Client: The target is a bacterial ubiquinol-cytochrome C chaperone, or possibly one domain of it: MIFGLFRRNKGDETIRSLYGAIVAQSRNPAFFRDHGVADTVEGRFEMVALHMFLVLHRLKEESAERRELGQALVNLMFFDLDRGLRELGVADTKVPRRIKKMGQAFYGRVKVYDEALASGEPRQLEQALLRNVLGRPEGEAASLAAYVRAAAAELAALPFEHLASARISFPRVERI

The starting design is a 72-residue minibinder: MTEKERRRFLRKFRKVLRKLLKELRKDDDGDGDGEFAKKLGDNFWVLWDFFDYLRKYDPRDDDDIVAFFALV

Predicted complex (target, then binder):
Amino acid sequence: MIFGLFRRNKGDETIRSLYGAIVAQSRNPAFFRDHGVADTVEGRFEMVALHMFLVLHRLKEESAERRELGQALVNLMFFDLDRGLRELGVADTKVPRRIKKMGQAFYGRVKVYDEALASGEPRQLEQALLRNVLGRPEGEAASLAAYVRAAAAELAALPFEHLASARISFPRVERI
Amino acid sequence: MTEKERRRFLRKFRKVLRKLLKELRKDDDGDGDGEFAKKLGDNFWVLWDFFDYLRKYDPRDDDDIVAFFALV
């Protein structure tokens, strides 16, 4: 059976490009330099999770057919997490437990960020980012919260056809 | 949401939950083969739609969802 050849069609390349753009933005040095995100494996995961959430949130109200784009992104993220742990030398027998924990964390982030964006309470998003991304019980996350709201607004205005062709944009992190 | 729509939605969620719990018990017993994470990912939109349902139903029930991901 020739799965590899047929599975690597144009749509597969587009999903990889879109995921790559999500990861590239999440790794912008300005987040770690200017917004207080710890430059650790944990902080990098939180940034990927946050940007994945923003794109998936944009797709949430699309048709079931169109939401398949988001499903493909989630599947690719889990594959990438699995592969990354193995490349870092995590034993094959320990990877499933690690991916379970990361998956649980990702769904927790989706829930709290979605609630925060739906809330009329400005500090709810700041608190979610403070606890989950910055890892602090107290402090400020106003600049990161402003970025997240701007990114959500930009993505909301982005036509689906742009997402479906991996033509995505985010606010400039350096200007927040 | 009509009662008919609510019942249909909850049946769908219960199916997903049963699958996730079955795989989670395997992982906890040391029999894990990564199927929990796969099923978690494969059902992304169903789980998010359920979060939305619980938000309208009773916010304090959110602890059950969080407990599901933390315990199971």

Where do they meet?

Consultant: Mainly along the binder's second helix. It lies against a helical target surface where hydrophobic Leu56, Val74, Phe78 and Tyr107 are bordered by charged Lys60, Arg67, Lys100 and Asp114. All structures and binding effects here are computed, and none has been tested experimentally.

Client: What happens with Gly34 to Met and Gly41 to Lys in the binder?

Consultant: Gly34 grazes the target's Pro96, and Gly41 makes a backbone hydrogen bond with its Gln71. The mutant is a better predicted binder and becomes the best design so far. Met34 rests against Pro96, while Lys41 keeps the bond and reaches the target's Asn75 and Phe78. Replacing glycines plausibly adds contact surface and steadies the helix, though either substitution could be responsible.

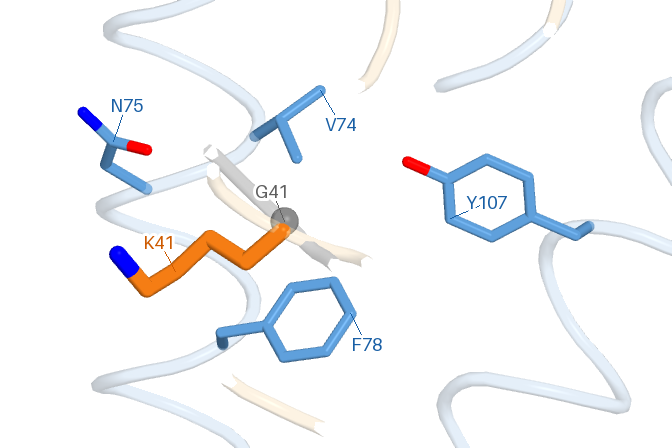
Gly41 to Lys near Val74, Asn75 and Phe78, with the old residue gray, the new one orange and target residues blue. Throughout, dashed lines are the polar contacts of just the one model drawn; a bond that most other predictions lack is treated as absent in the text.

Client: Building on that, how about Phe36 to Arg and Ala37 to Gln?

Consultant: Phe36 lies against the target's Lys100 and Gln104, and Ala37 against its Ile99. The predicted effect is strongly negative, and the binder cannot be placed reliably. Arginine may be repelled by Lys100, or glutamine may crowd Ile99.

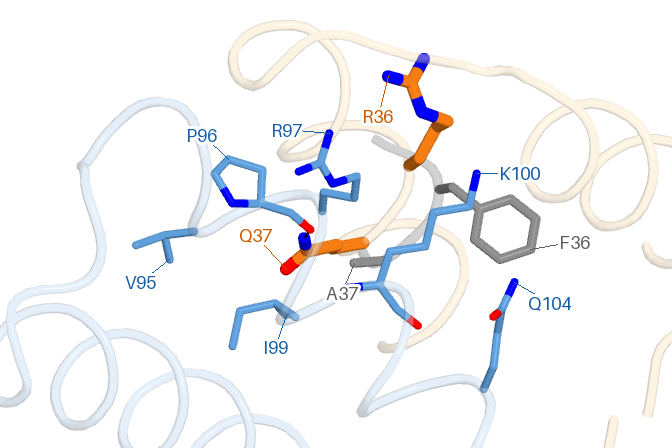
Phe36 to Arg and Ala37 to Gln near the target's Ile99, Lys100 and Gln104.

Client: And Asp28 to Gly with Arg60 to Lys?

Consultant: Both sit in binder loops, without lasting target contact. The pair is predicted to be harmless but brings no gain, so it is not kept. Gly28 only brushes the target's Arg97 and the new lysine stays clear, so the interface probably changes little.

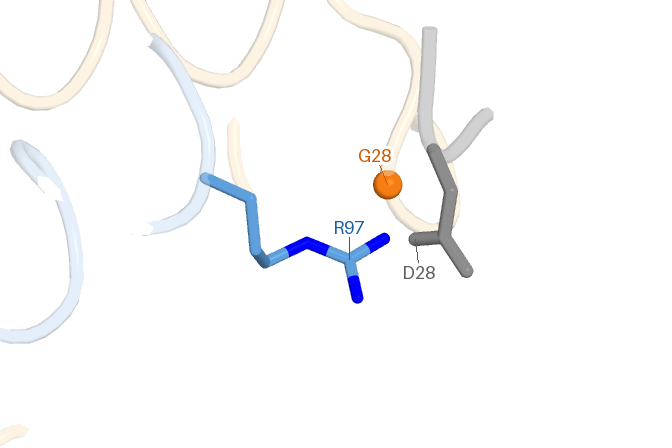
Asp28 to Gly beside the target's Arg97.

Client: What about Trp48 to Arg and Leu71 to Ile?

Consultant: Trp48 covers the target's Phe53, Leu56, His57, Lys60 and Val110 and hydrogen bonds to its Asp114. Leu71, in the binder's third helix, skims the target's Gln104. This mutant outperforms the best design so far in silico, and both substitutions carry forward. Arg48 touches Lys60 and forms a salt bridge with Asp114, while Ile71 gains a backbone hydrogen bond with Gln104. Charge pairing may make up for the lost aromatic surface, but its share is not isolated.

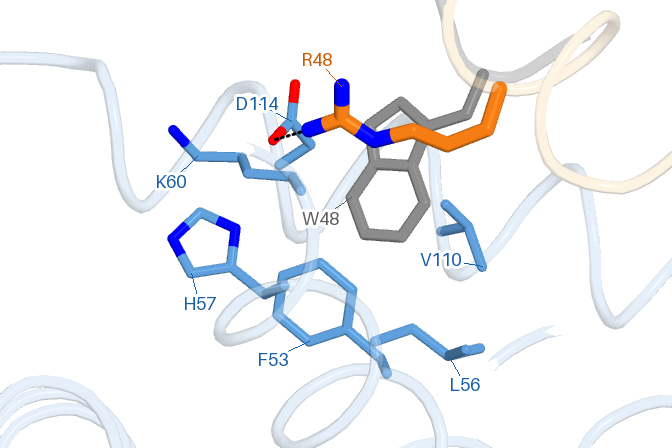
Trp48 to Arg among the target's Phe53, His57, Lys60 and Asp114.

Client: Suppose we change Asp42 to Asn and Asp49 to Leu.

Consultant: Asp42 lightly touches the target's Gln71 and Asn75, and Asp49 forms a salt bridge with its Arg67. The result is a much poorer predicted binder, with no dependable bound arrangement. Leucine cannot pair with Arg67, a likely cost, although the other lost charge may matter too.

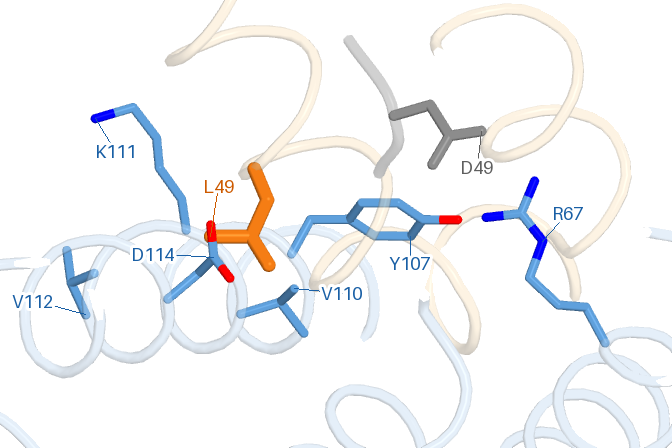
Asp49 to Leu, overlaid on the earlier pose, with the target's Arg67.

Client: How does Leu40 to Phe with Lys41 to Asp fare?

Consultant: Leu40 sits against the target's Gly103, Gln104 and Tyr107, with a backbone hydrogen bond to that tyrosine. Lys41 lies along the target's Asn75 and Phe78. The pair is predicted to be very harmful, leaving the binder's position uncertain. Phenylalanine may be too bulky here, and a short, charged aspartate seems a poor partner for Phe78.

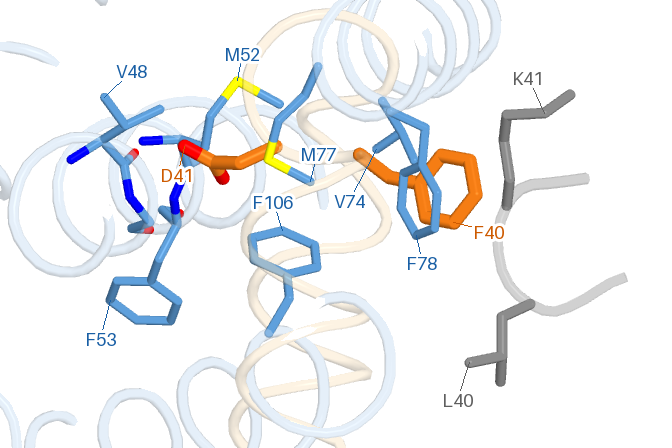
Leu40 to Phe and Lys41 to Asp, overlaid on the earlier pose, with the target's Val74, Phe78 and Phe106.

Client: What of Trp45 to Gln and Arg55 to Tyr?

Consultant: Trp45 spans the target's Leu56, Leu59, Lys60 and Arg67, hydrogen bonding to the backbone of Arg67. Arg55 forms a salt bridge with the target's Asp114. By the score this mutant is far inferior, and no trustworthy complex emerges. Glutamine lacks the broad ring that covers those leucines, and tyrosine lacks the charge, so both could contribute.

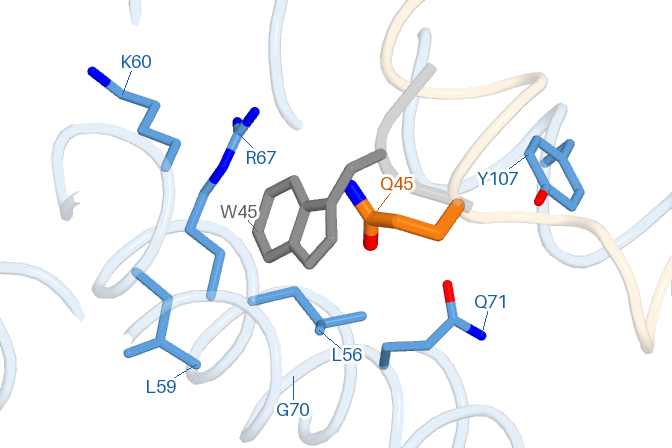
Trp45 to Gln, overlaid on the earlier pose, with the target's Leu56, Leu59, Lys60 and Arg67.

Client: And Ala37 to Thr with Lys41 to Arg?

Consultant: Ala37 meets the target's Ile99, and Lys41 its Gln71, Asn75 and Phe78. The predicted effect is neutral, so the best design so far stays. Thr37 touches Phe78 as well as Ile99, and Arg41 reproduces lysine's contacts. Both positions seem to accept modest changes.

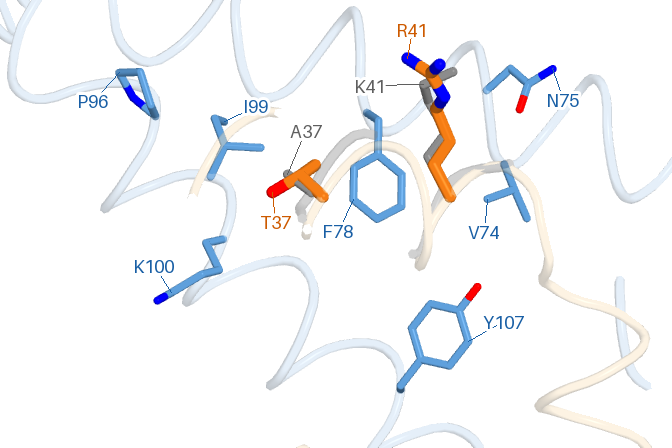
Ala37 to Thr and Lys41 to Arg near the target's Asn75, Phe78 and Ile99.

Client: What about Asp27 to Glu and Lys41 to Val?

Consultant: Asp27 is a loop residue with no regular target partner, while Lys41 has the contacts just described. The mutant performs about equally in silico and is not adopted. Glu27 remains free. Val41 keeps the backbone bond to the target's Gln71 and touches its Val74, Asn75 and Phe78. This suggests that nonpolar contact can serve at position 41 without a positive charge.

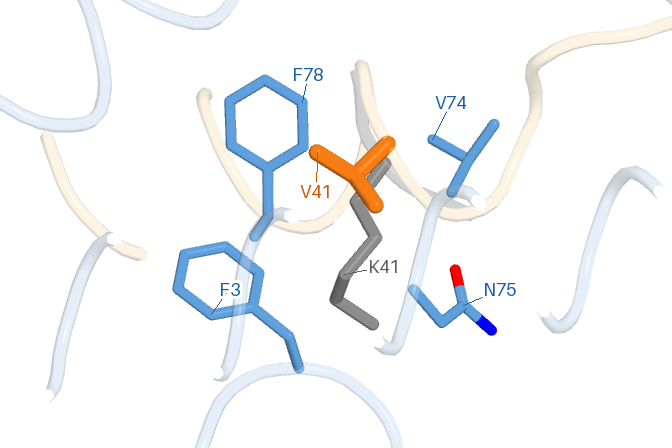
Lys41 to Val beside the target's Val74, Asn75 and Phe78.

Client: Then Lys41 to Gln together with Leu47 to Tyr?

Consultant: Lys41 reaches the target's Phe78, and Leu47 leans on its Tyr107. The mutant underperforms badly in silico, and its docking is unresolved. Since position 41 accepts both arginine and valine, I suspect the larger, more polar Tyr47 fits poorly against Tyr107, but glutamine is not cleared.

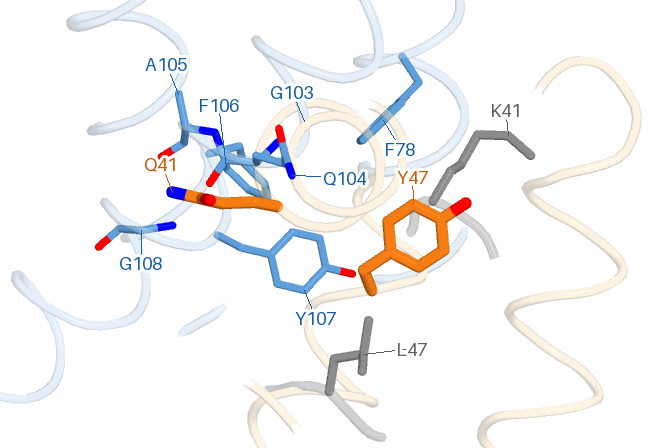
Lys41 to Gln and Leu47 to Tyr, overlaid on the earlier pose, with the target's Phe78 and Tyr107.

Client: How about Arg48 to Tyr and Phe51 to Pro?

Consultant: Arg48 touches the target's Lys60 and pairs with its Asp114, and Phe51 covers its Tyr107, Val110 and Lys111. The predicted effect is sharply negative. Tyr48 touches Lys60 and Val110 but offers Asp114 a hydrogen bond in place of the salt bridge. Pro51 loses steady contact with the target and probably disturbs the binder's main helix too.

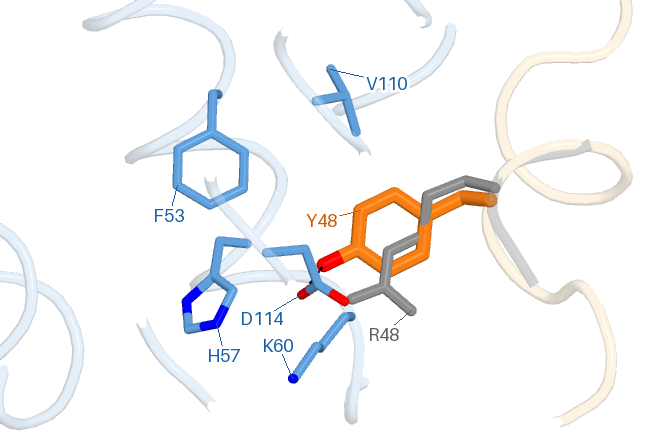
Arg48 to Tyr near the target's Lys60, Val110 and Asp114.

Client: What do Lys41 to His and Phe44 to Tyr do?

Consultant: Lys41 contacts the target's Asn75 and Phe78, while Phe44 nestles among its Leu56, Val74, Phe106, Tyr107 and Val110. Together the substitutions are predicted to be severely harmful. The binder shifts, His41 trades Asn75 for Val74, and Tyr44 loses Val110. A hydroxyl may be unwelcome in that hydrophobic pocket, though histidine could share the blame.

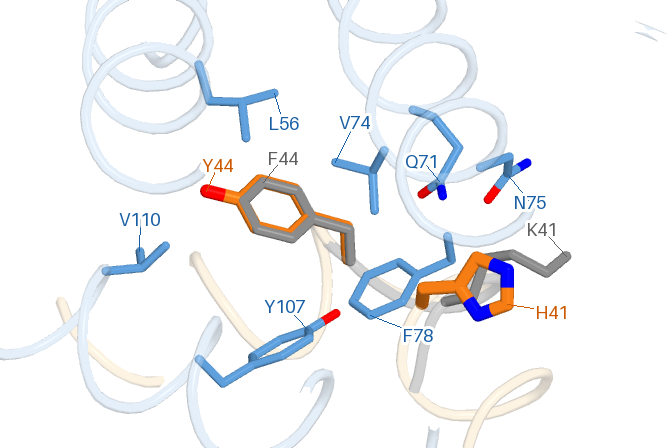
Lys41 to His and Phe44 to Tyr among the target's Leu56, Val74, Phe78 and Val110.

Client: And Asp52 to Ile with Arg55 to Asp?

Consultant: Both lie near the target's Asp114, Asp52 as a like charge and Arg55 as a salt bridge partner. This is a poorer predicted binder. Ile52 touches Asp114, while Asp55 pairs with the target's Lys111 but sits close to its negative Glu115. The binder's Asp49 also loses its bridge to the target's Arg67. Those costs apparently outweigh the repulsion removed at position 52.

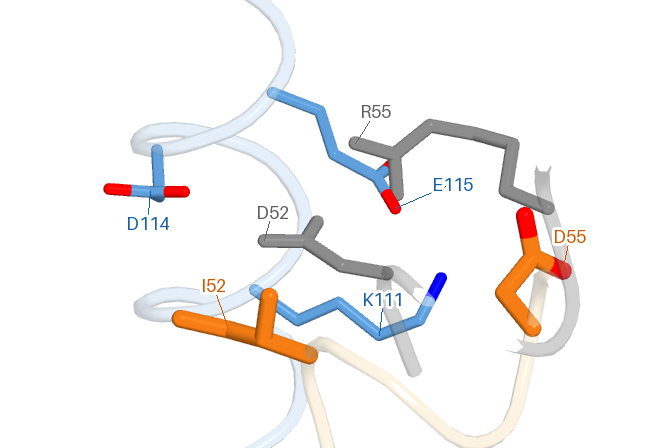
Asp52 to Ile and Arg55 to Asp, with the old binder overlaid on the new pose, near the target's Lys111, Asp114 and Glu115.

Client: What happens with Asp27 to Gln and Asp33 to Gln?

Consultant: Asp27 has no stable target contact. Asp33 lies against the target's Pro96, Arg97 and Lys100, forming a salt bridge with the lysine. The mutant is markedly inferior by the score and has no credible placement. Removing the negative charge that faces this basic patch is the likelier cause.

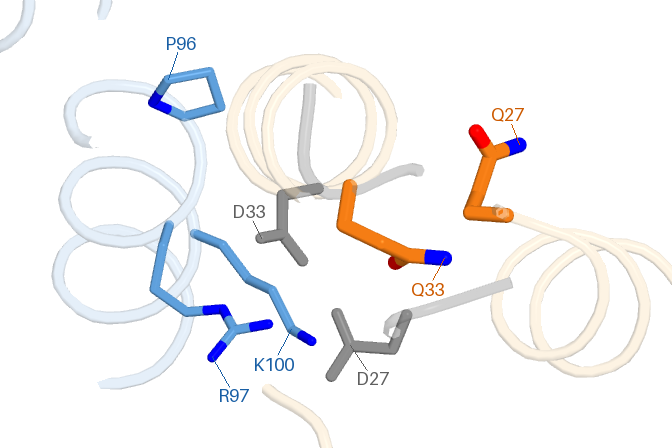
Asp27 to Gln and Asp33 to Gln, overlaid on the earlier pose, with the target's Pro96, Arg97 and Lys100.

Client: How about Leu24 to Phe and Arg55 to Ser?

Consultant: Leu24, in the binder's first helix, just reaches the target's Lys100, and Arg55 pairs with its Asp114. The outcome is a far poorer predicted binder. Phe24 merely grazes the target's Gln104, and Ser55 makes no lasting contact. Every mutant that replaces Arg55 falls behind, which points to its salt bridge, although each carries a second substitution.

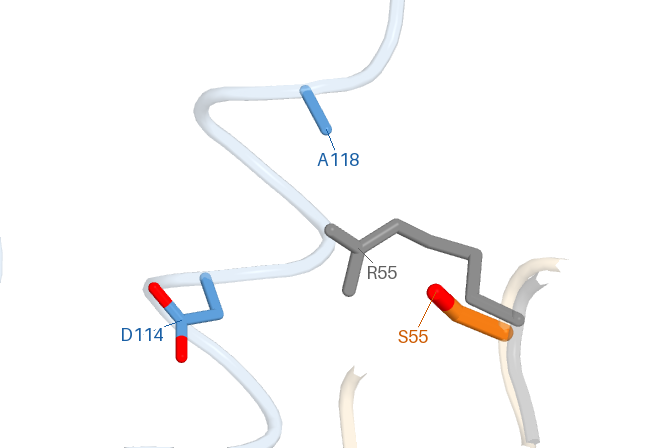
Arg55 to Ser near the target's Asp114 and Ala118.

Client: And Gly32 to Ala with Phe51 to Ile?

Consultant: Gly32, in the binder's second helix, has no steady target partner, and Phe51 rests on the target's Tyr107, Val110 and Lys111. The pair is predicted to be helpful and is kept. Ile51 touches Val110, Lys111 and Asp114. The neighboring Arg48 leaves the target's Lys60, meets Val110 and hydrogen bonds to its His57. The smaller isoleucine may let arginine settle in, while Ala32, still out of contact, may stabilize the helix.

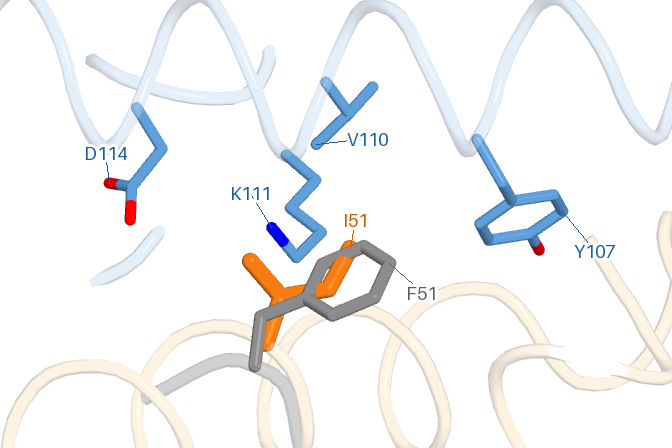
Phe51 to Ile among the target's Tyr107, Val110, Lys111 and Asp114.

Client: Which design is best overall?

Consultant: That one, a far better predicted binder than the start, with a confidently modeled interface. It carries Gly32 to Ala, Gly34 to Met, Gly41 to Lys, Trp48 to Arg, Phe51 to Ile and Leu71 to Ile.

Its sequence is: MTEKERRRFLRKFRKVLRKLLKELRKDDDGDADMEFAKKLKDNFWVLRDFIDYLRKYDPRDDDDIVAFFAIV

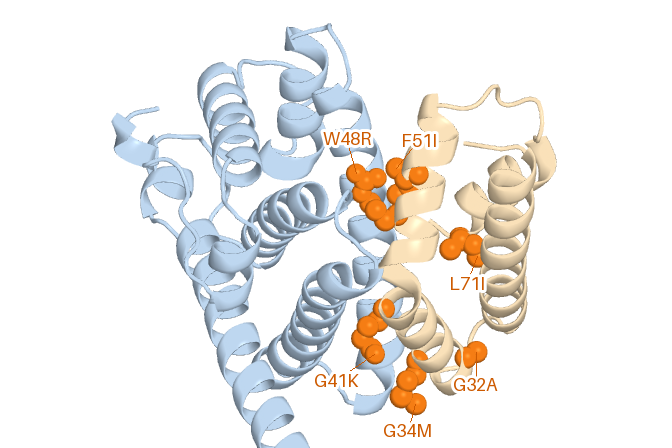
The final complex, with the target pale blue, the binder pale orange and the substituted side chains as orange spheres.

Client: So what does this target want from a binder?

Consultant: The predictions favor a helix with a hydrophobic middle and matched charges around it, though paired substitutions leave individual roles inferred. In the middle, the binder's Phe44 and Trp45 cover the patch around the target's Leu56, and its Leu40 and Leu47 flank the target's Tyr107. Binder position 51 suits isoleucine, position 37 a small side chain, and position 41 lysine, arginine or valine against the target's Phe78. The binder's Met34 and Phe36 cover the target's Pro96 and Lys100, respectively.

For charge, the predictions favor the binder's Asp33 facing the target's Arg97 and Lys100, Asp49 facing its Arg67, and Arg48 and Arg55 facing its Asp114. They argue against removing those charges, putting proline in the helix, or making the central hydrophobic side chains bulkier or more polar.